The target is Immunity protein 53 of a polymorphic toxin system, from the Terrabacteria group.

Target sequence: MIERRFLPLADIWDDHAPGALTWLQGWYATQCDGDWEHGYGVRIETLDNPGWRVRIDLAGTGWAASSIASMELHRSDHDWISVQASVGEFDAACGPLNLGEVLHHFRLLVDGPPRLPD

Starting nanobody, numbered sequentially along the chain: EVQLVESGGGVVQPGGSLRLSCAASGFTFPSVYDYWYRQAAGIERELIATISIYGGTDYVDSVKGRFTISRDNSENTMYLQMNSLRAEDTGLYYCARQYSVDQDDIVWGQGTLVTVSS

This is the structural model for those sequences.
């Protein structure tokens, strides 16, 4: 059995990278051009499941034509993420403790995977 | 319990091609990150390619342009297409799949041997 510490994880992820919320704030600020933020934005709200729903407008951004496939991660009744298929919008729901994880999924969509070391 | 099975290894002449597969069983949801590693005799295991659940990829320079990582979420399988193979590509190739943004959910395969010999 190969143990997890054989993965060069420090070489994959930058320990000084911003957390998901700080990253989202930066992304949002970059989209704000005096016009976009008046009709578009980020919506985060609670669900009575319980959980969260995250909707992020991509119209008017560099990702406006992005086609997002549906994705389901269900680990338990309270530990889950659901991304709906969409074009021009990121639309996800999750369990009560999965909000940061959903924001990380949005970051993966926008930034792609971590860069491999040379 | 998730189990990974690599296949597609074998003996090939320099300049040849092989396609490795990594099939996952025991889960009904996709991994968030997928990886290929290789290990030559007497050398530490090297991460060579990665793909995210959203399709973004990255490669180390030594394989860039020759190797292509891909995934098929409907069959819960990922692949490594290896073209223009060289003697220095000889080694044991492992897949690894990460099922959350947390490093604790990484699963490894057993490895498949690739031998490039003249």

All structures and binding outcomes here are computed predictions, not measurements.

## Val101 to Lys

Val101, in the binder's CDR3, rests against the target's helical residues Glu101 and His104. With Lys here, predicted binding is greatly reduced, and the starting design remains the parent sequence. The variant cannot be placed reliably on the target. Lys could in principle pair with the glutamate, but it may be too long for this spot.

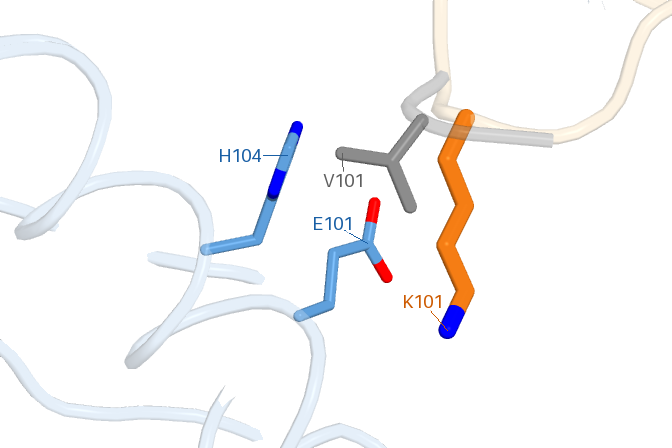
Val101 to Lys, with the old side chain in gray, the new one in orange, and target Glu101 and His104 in blue. Each close-up shows one of several predicted models, with close polar atoms joined by dashes; the text follows the consensus of the predictions, so the two can differ.

## Pro30 to Asn

Pro30 in CDR1 lies against target Leu73. The modelled interface improves with Asn, and this variant becomes the parent sequence. Asn30 only grazes target Ser70, but the binder shifts: its Tyr35 meets target Pro8 and hydrogen-bonds to the Leu9 backbone, and its Thr50 reaches Leu9 too. Binder Phe29 leaves target His74 and Arg75, and binder Tyr33 loses its hydrogen bond to His104. Removing the rigid proline may let the binder settle into a better overall fit.

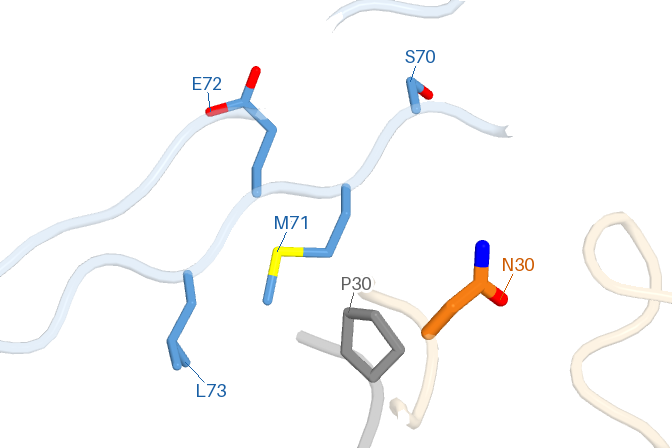
Pro30 to Asn, beside target Ser70, Met71, Glu72 and Leu73.

## Phe29 to Lys

Phe29 in CDR1 now contacts target Leu73. The Lys variant scores far above the parent sequence and is carried forward. Lys29 merely brushes target Glu72 and His74, while binder Asn30 gains a hydrogen bond to the target's Ser70 backbone and binder Tyr35 leaves Pro8. The benefit is probably indirect, with a flexible, water-compatible side chain letting its neighbour engage.

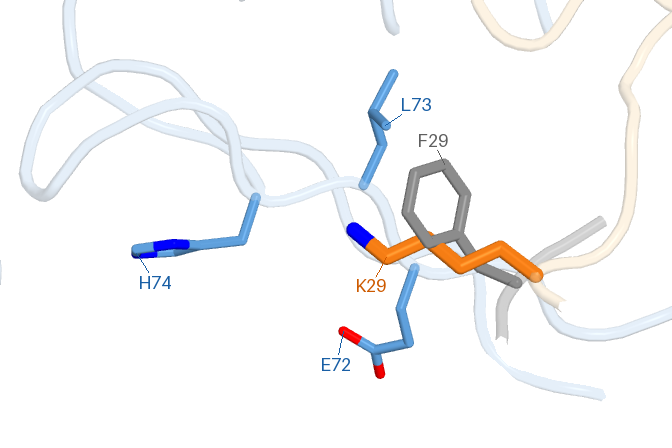
Phe29 to Lys, with target Glu72, Leu73 and His74.

## Ser100 to His

Ser100 in CDR3 hydrogen-bonds to target Arg75. With His, the design is predicted to bind far worse, so Ser stays. His100 keeps the bond and also presses against Arg75, and binder Lys29 gains a bond to the target's His74 backbone. However, binder Asn30 loses its bond to Ser70, and binder Tyr54 leaves Ile68. The larger ring may push the binder away from these more useful contacts.

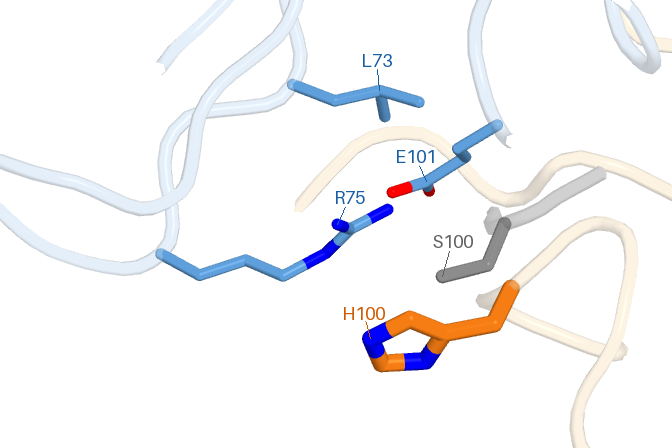
Ser100 to His, near target Leu73, Arg75 and Glu101.

## Asn30 to Asp

Binder Asn30 hydrogen-bonds to the backbone of target Ser70. Mutation to Asp reduces predicted binding and is not kept. Asp30 hardly reaches Ser70, and the bond from binder Ser100 to target Arg75 also goes. Asp resembles Asn in shape, but its charged side chain cannot donate a hydrogen bond, which may be what this backbone needs.

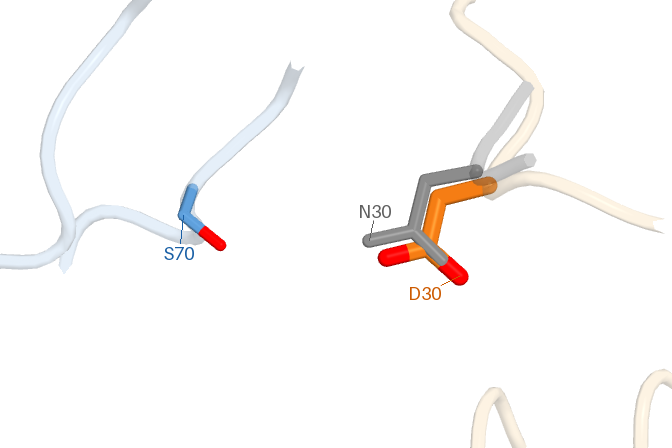
Asn30 to Asp, next to target Ser70.

## Val101 to Tyr

In the parent sequence, binder Val101 contacts target Glu101, His104 and His105. The Tyr variant is much less likely to bind, by the model, and is dropped. No dependable binding arrangement emerges. As with Lys, the side chain is probably too large to sit so close to the helix.

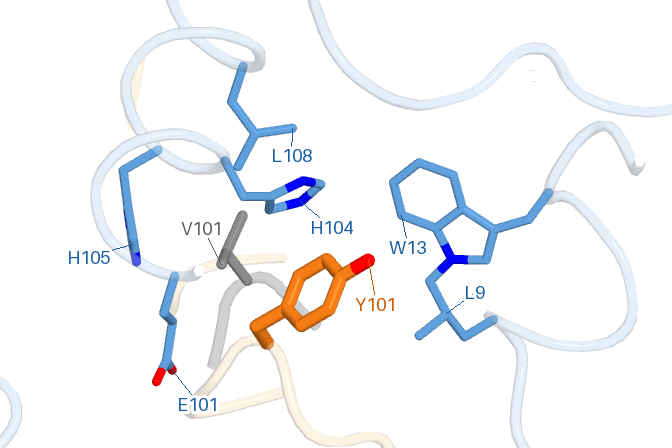
Val101 to Tyr, among target residues including Trp13, Glu101, His104 and His105.

## Val32 to Tyr

Val32 in CDR1 sits against target His105. The modelled interface deteriorates sharply with Tyr, so Val stays. Tyr32 hydrogen-bonds to target Glu101 and His105 and lies against both, as well as His104. The binder also moves, gaining contacts with target Met71 and Leu73 but losing those of its Asn30 with Ser70, Ser52 with Leu108, and Tyr54 with Ile68. Making room for the ring apparently costs more than the new contacts return.

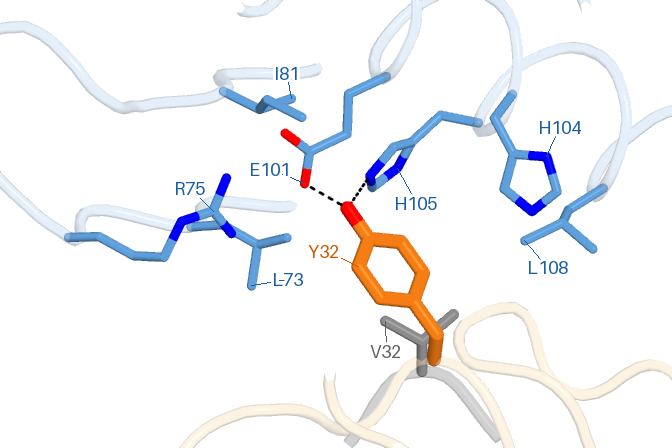
Val32 to Tyr, with the old binder laid onto the new pose, near target Leu73, Glu101, His104 and His105.

## Asp58 to Arg

Asp58 in CDR2 touches Arg115 and Leu116 in the target's C-terminal tail and hydrogen-bonds to the Leu116 backbone. The Arg variant is predicted to bind better and becomes the parent sequence. Arg58 runs along target Pro113, Pro114, Arg115 and Leu116 and bonds to the backbones of Asp111 and Pro113. Binder Tyr33 loses contact with Pro113, and binder Thr50 with Leu116. The longer side chain likely helps by covering more of the tail.

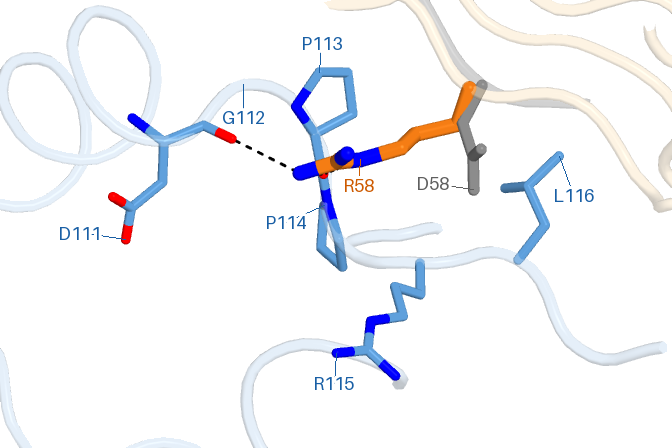
Asp58 to Arg, along the target stretch from Asp111 to Leu116.

## Tyr54 to Phe

Tyr54 in CDR2 nestles among target Ile68, His105, Leu108 and Leu109 and hydrogen-bonds to His105. The Phe variant scores far below the parent sequence and is discarded. Its position on the target is uncertain. Since the mutation removes only the hydroxyl, the bond to His105 is probably important.

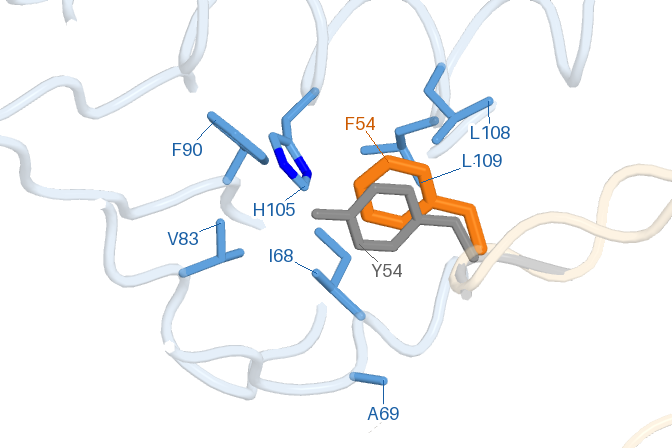
Tyr54 to Phe, laid onto the earlier design's pose, with target Ile68, His105, Leu108 and Leu109.

## Asn30 to His

Binder Asn30 still bonds to the target's Ser70 backbone. With His, predicted binding is reduced, and Asn is retained. His30 makes only glancing contact with Ser70. Binder Ile53 leaves target Ala69, although binder Tyr33 regains Pro113. His can donate a hydrogen bond, but its ring may not offer one at the required angle.

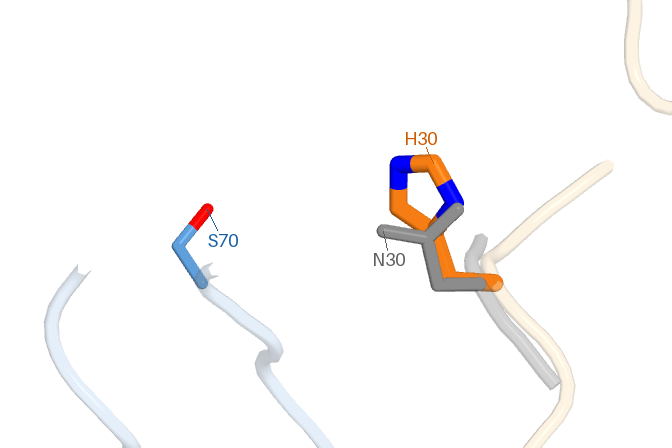
Asn30 to His, beside target Ser70.

## Ser52 to Gly

Ser52 in CDR2 touches target Leu108 and Pro113. The modelled interface deteriorates with Gly, so the parent sequence stands. Gly52 scarcely reaches either residue, though binder Tyr33 picks up Pro113. Removing even this small side chain may leave a gap or loosen the loop.

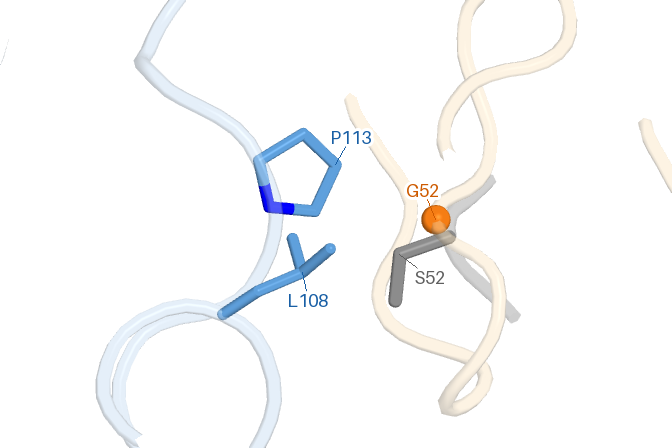
Ser52 to Gly, with target Leu108 and Pro113.

## Tyr54 to Val

This mutation puts Val in place of the binder ring that meets target Ile68, His105, Leu108 and Leu109. The variant is predicted to bind far worse and is set aside. It yields no trustworthy complex. Val is hydrophobic, but it probably lacks the reach for this patch, and its side chain cannot bond to His105.

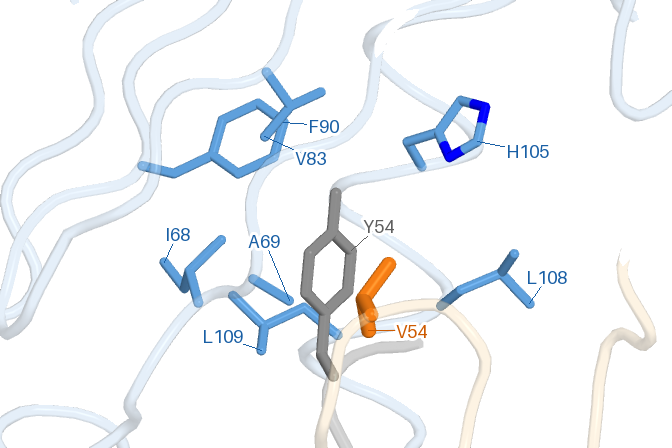
Tyr54 to Val, facing target Ile68, His105, Leu108 and Leu109.

## Val32 to Met

Binder Val32, against target His105, becomes the longer, flexible Met. Predicted binding falls steeply, and Val is kept. The model does not settle on a placement, so new contacts cannot be read. Together with the Tyr variant, this suggests room for only a compact side chain.

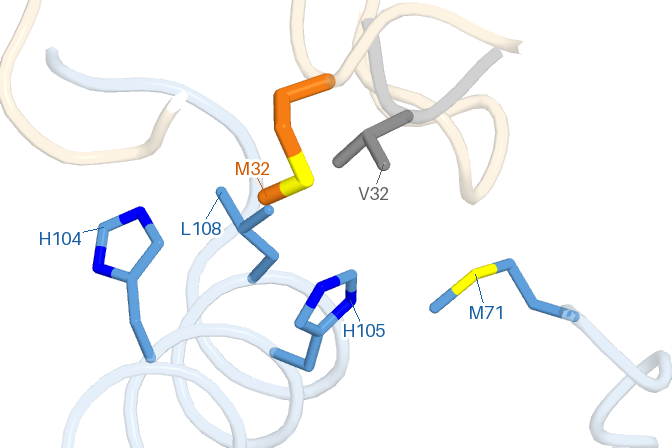
Val32 to Met, near target Met71, His104, His105 and Leu108.

## Tyr54 to Ala

Binder Tyr54, which bonds to target His105 and covers the adjoining hydrophobic patch, is cut back to Ala. By the model, this variant is far less likely to bind, and it is not carried forward. No reliable complex is predicted, plausibly because both the ring and its hydroxyl are gone.

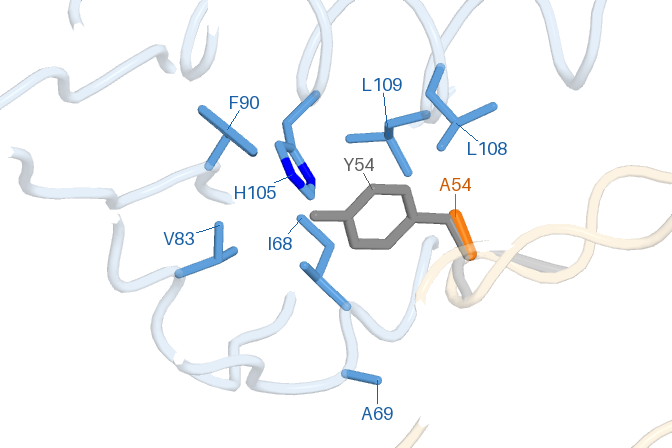
Tyr54 to Ala, laid onto the earlier design's pose, with target Ile68, His105, Leu108 and Leu109.

## Tyr33 to Lys

Tyr33 in CDR1 lies against target Leu9 and Leu108 and hydrogen-bonds to Trp13. The Lys variant scores far below the parent sequence, which is retained. Its binding geometry is unresolved. A charged, flexible chain is likely a poor substitute for an aromatic ring among these hydrophobic helix residues.

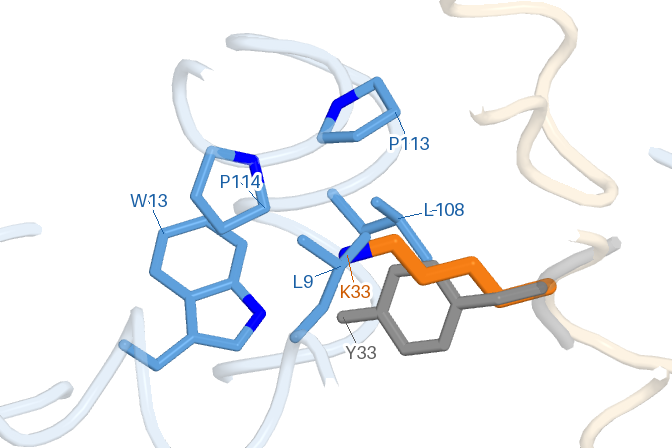
Tyr33 to Lys, laid onto the earlier design's pose, with target Leu9, Trp13, Leu108, Pro113 and Pro114.

## Val101 to Trp

Trp replaces binder Val101 at its contact with target Glu101, His104 and His105. The modelled interface deteriorates greatly, and Val stays. Trp101 reaches target Trp13 and keeps Glu101 and His104, but loses His105. Binder Ile53 leaves target Ala69, and binder Ser100 loses its bond to Arg75. The bulk probably disturbs the fit, outweighing any relief from separating the like charges of binder Asp102 and target Glu101.

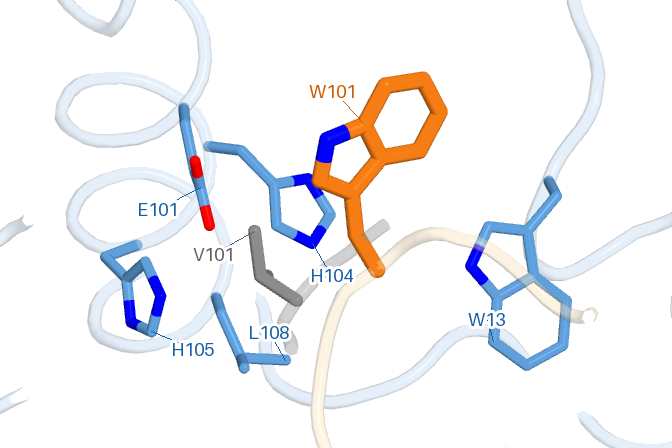
Val101 to Trp, with target Trp13, Glu101, His104, His105 and Leu108.

## Arg58 to Glu

Binder Arg58 lies along target Pro113 to Leu116 and bonds to the Asp111 and Pro113 backbones. With Glu, predicted binding is essentially unchanged, and Arg remains in the parent sequence. Glu58 covers the same stretch without those hydrogen bonds. Because reversing the charge matters so little, Arg's advantage over Asp probably comes from length and packing.

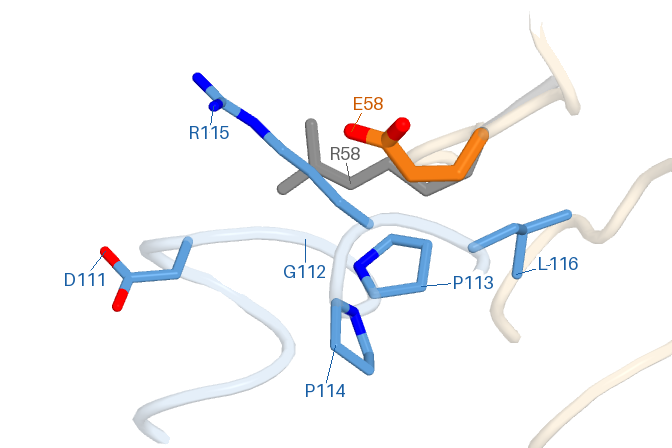
Arg58 to Glu, along the target stretch from Asp111 to Leu116.

## Gly56 to Tyr

Gly56 in CDR2 only skims target Pro113. The Tyr variant is predicted to bind much worse, so Gly is kept. The model gives no firm placement, leaving no contacts to explain the result. The loop may need glycine's backbone freedom, or may lack space for a ring.

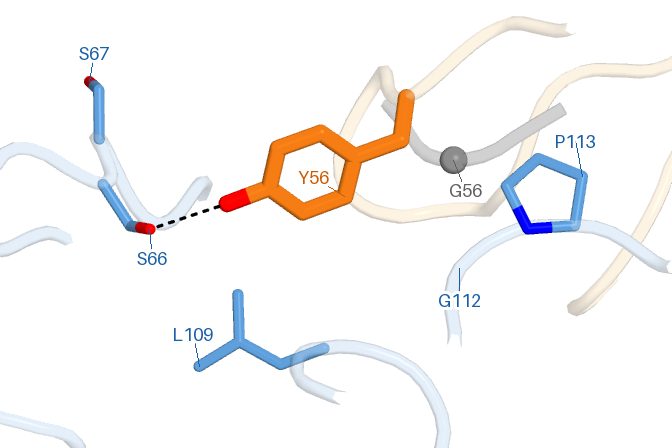
Gly56 to Tyr, near target Ser66, Ser67, Leu109, Gly112 and Pro113.

## The resulting design and what the target wants

The best design combines Pro30 to Asn, Phe29 to Lys and Asp58 to Arg. It is predicted to bind far better than the start, and its interface is modelled with confidence.

Final sequence: EVQLVESGGGVVQPGGSLRLSCAASGFTKNSVYDYWYRQAAGIERELIATISIYGGTRYVDSVKGRFTISRDNSENTMYLQMNSLRAEDTGLYYCARQYSVDQDDIVWGQGTLVTVSS

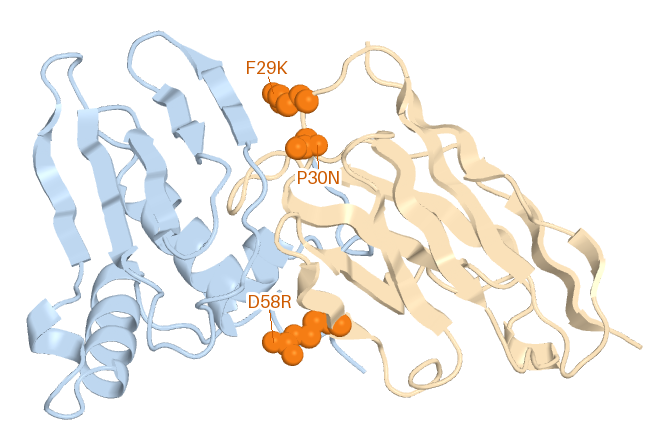
The whole final complex, with the target in pale blue, the binder in pale orange, and side chains that differ from the start as orange spheres.

The predictions favor a close fit to the target helix running from Glu101 to Leu109. Binder Tyr54 and Tyr33 appear to carry this interface, each combining aromatic packing with a hydrogen bond, and at position 54 even Phe is no substitute. Beside them, binder positions 32 and 101 do best with compact Val. Ser is favored at binder positions 52 and 100, and Gly at 56.

Around that core, the predictions favor Asn at binder position 30 for the target's Ser70 backbone, and Lys over Phe at 29. Position 58 suits a side chain long enough to lie along the target's tail, with either charge tolerated. They argue against enlarging binder positions 32, 56, 100 or 101, against replacing either key tyrosine, and against adding local contacts at the expense of the overall fit.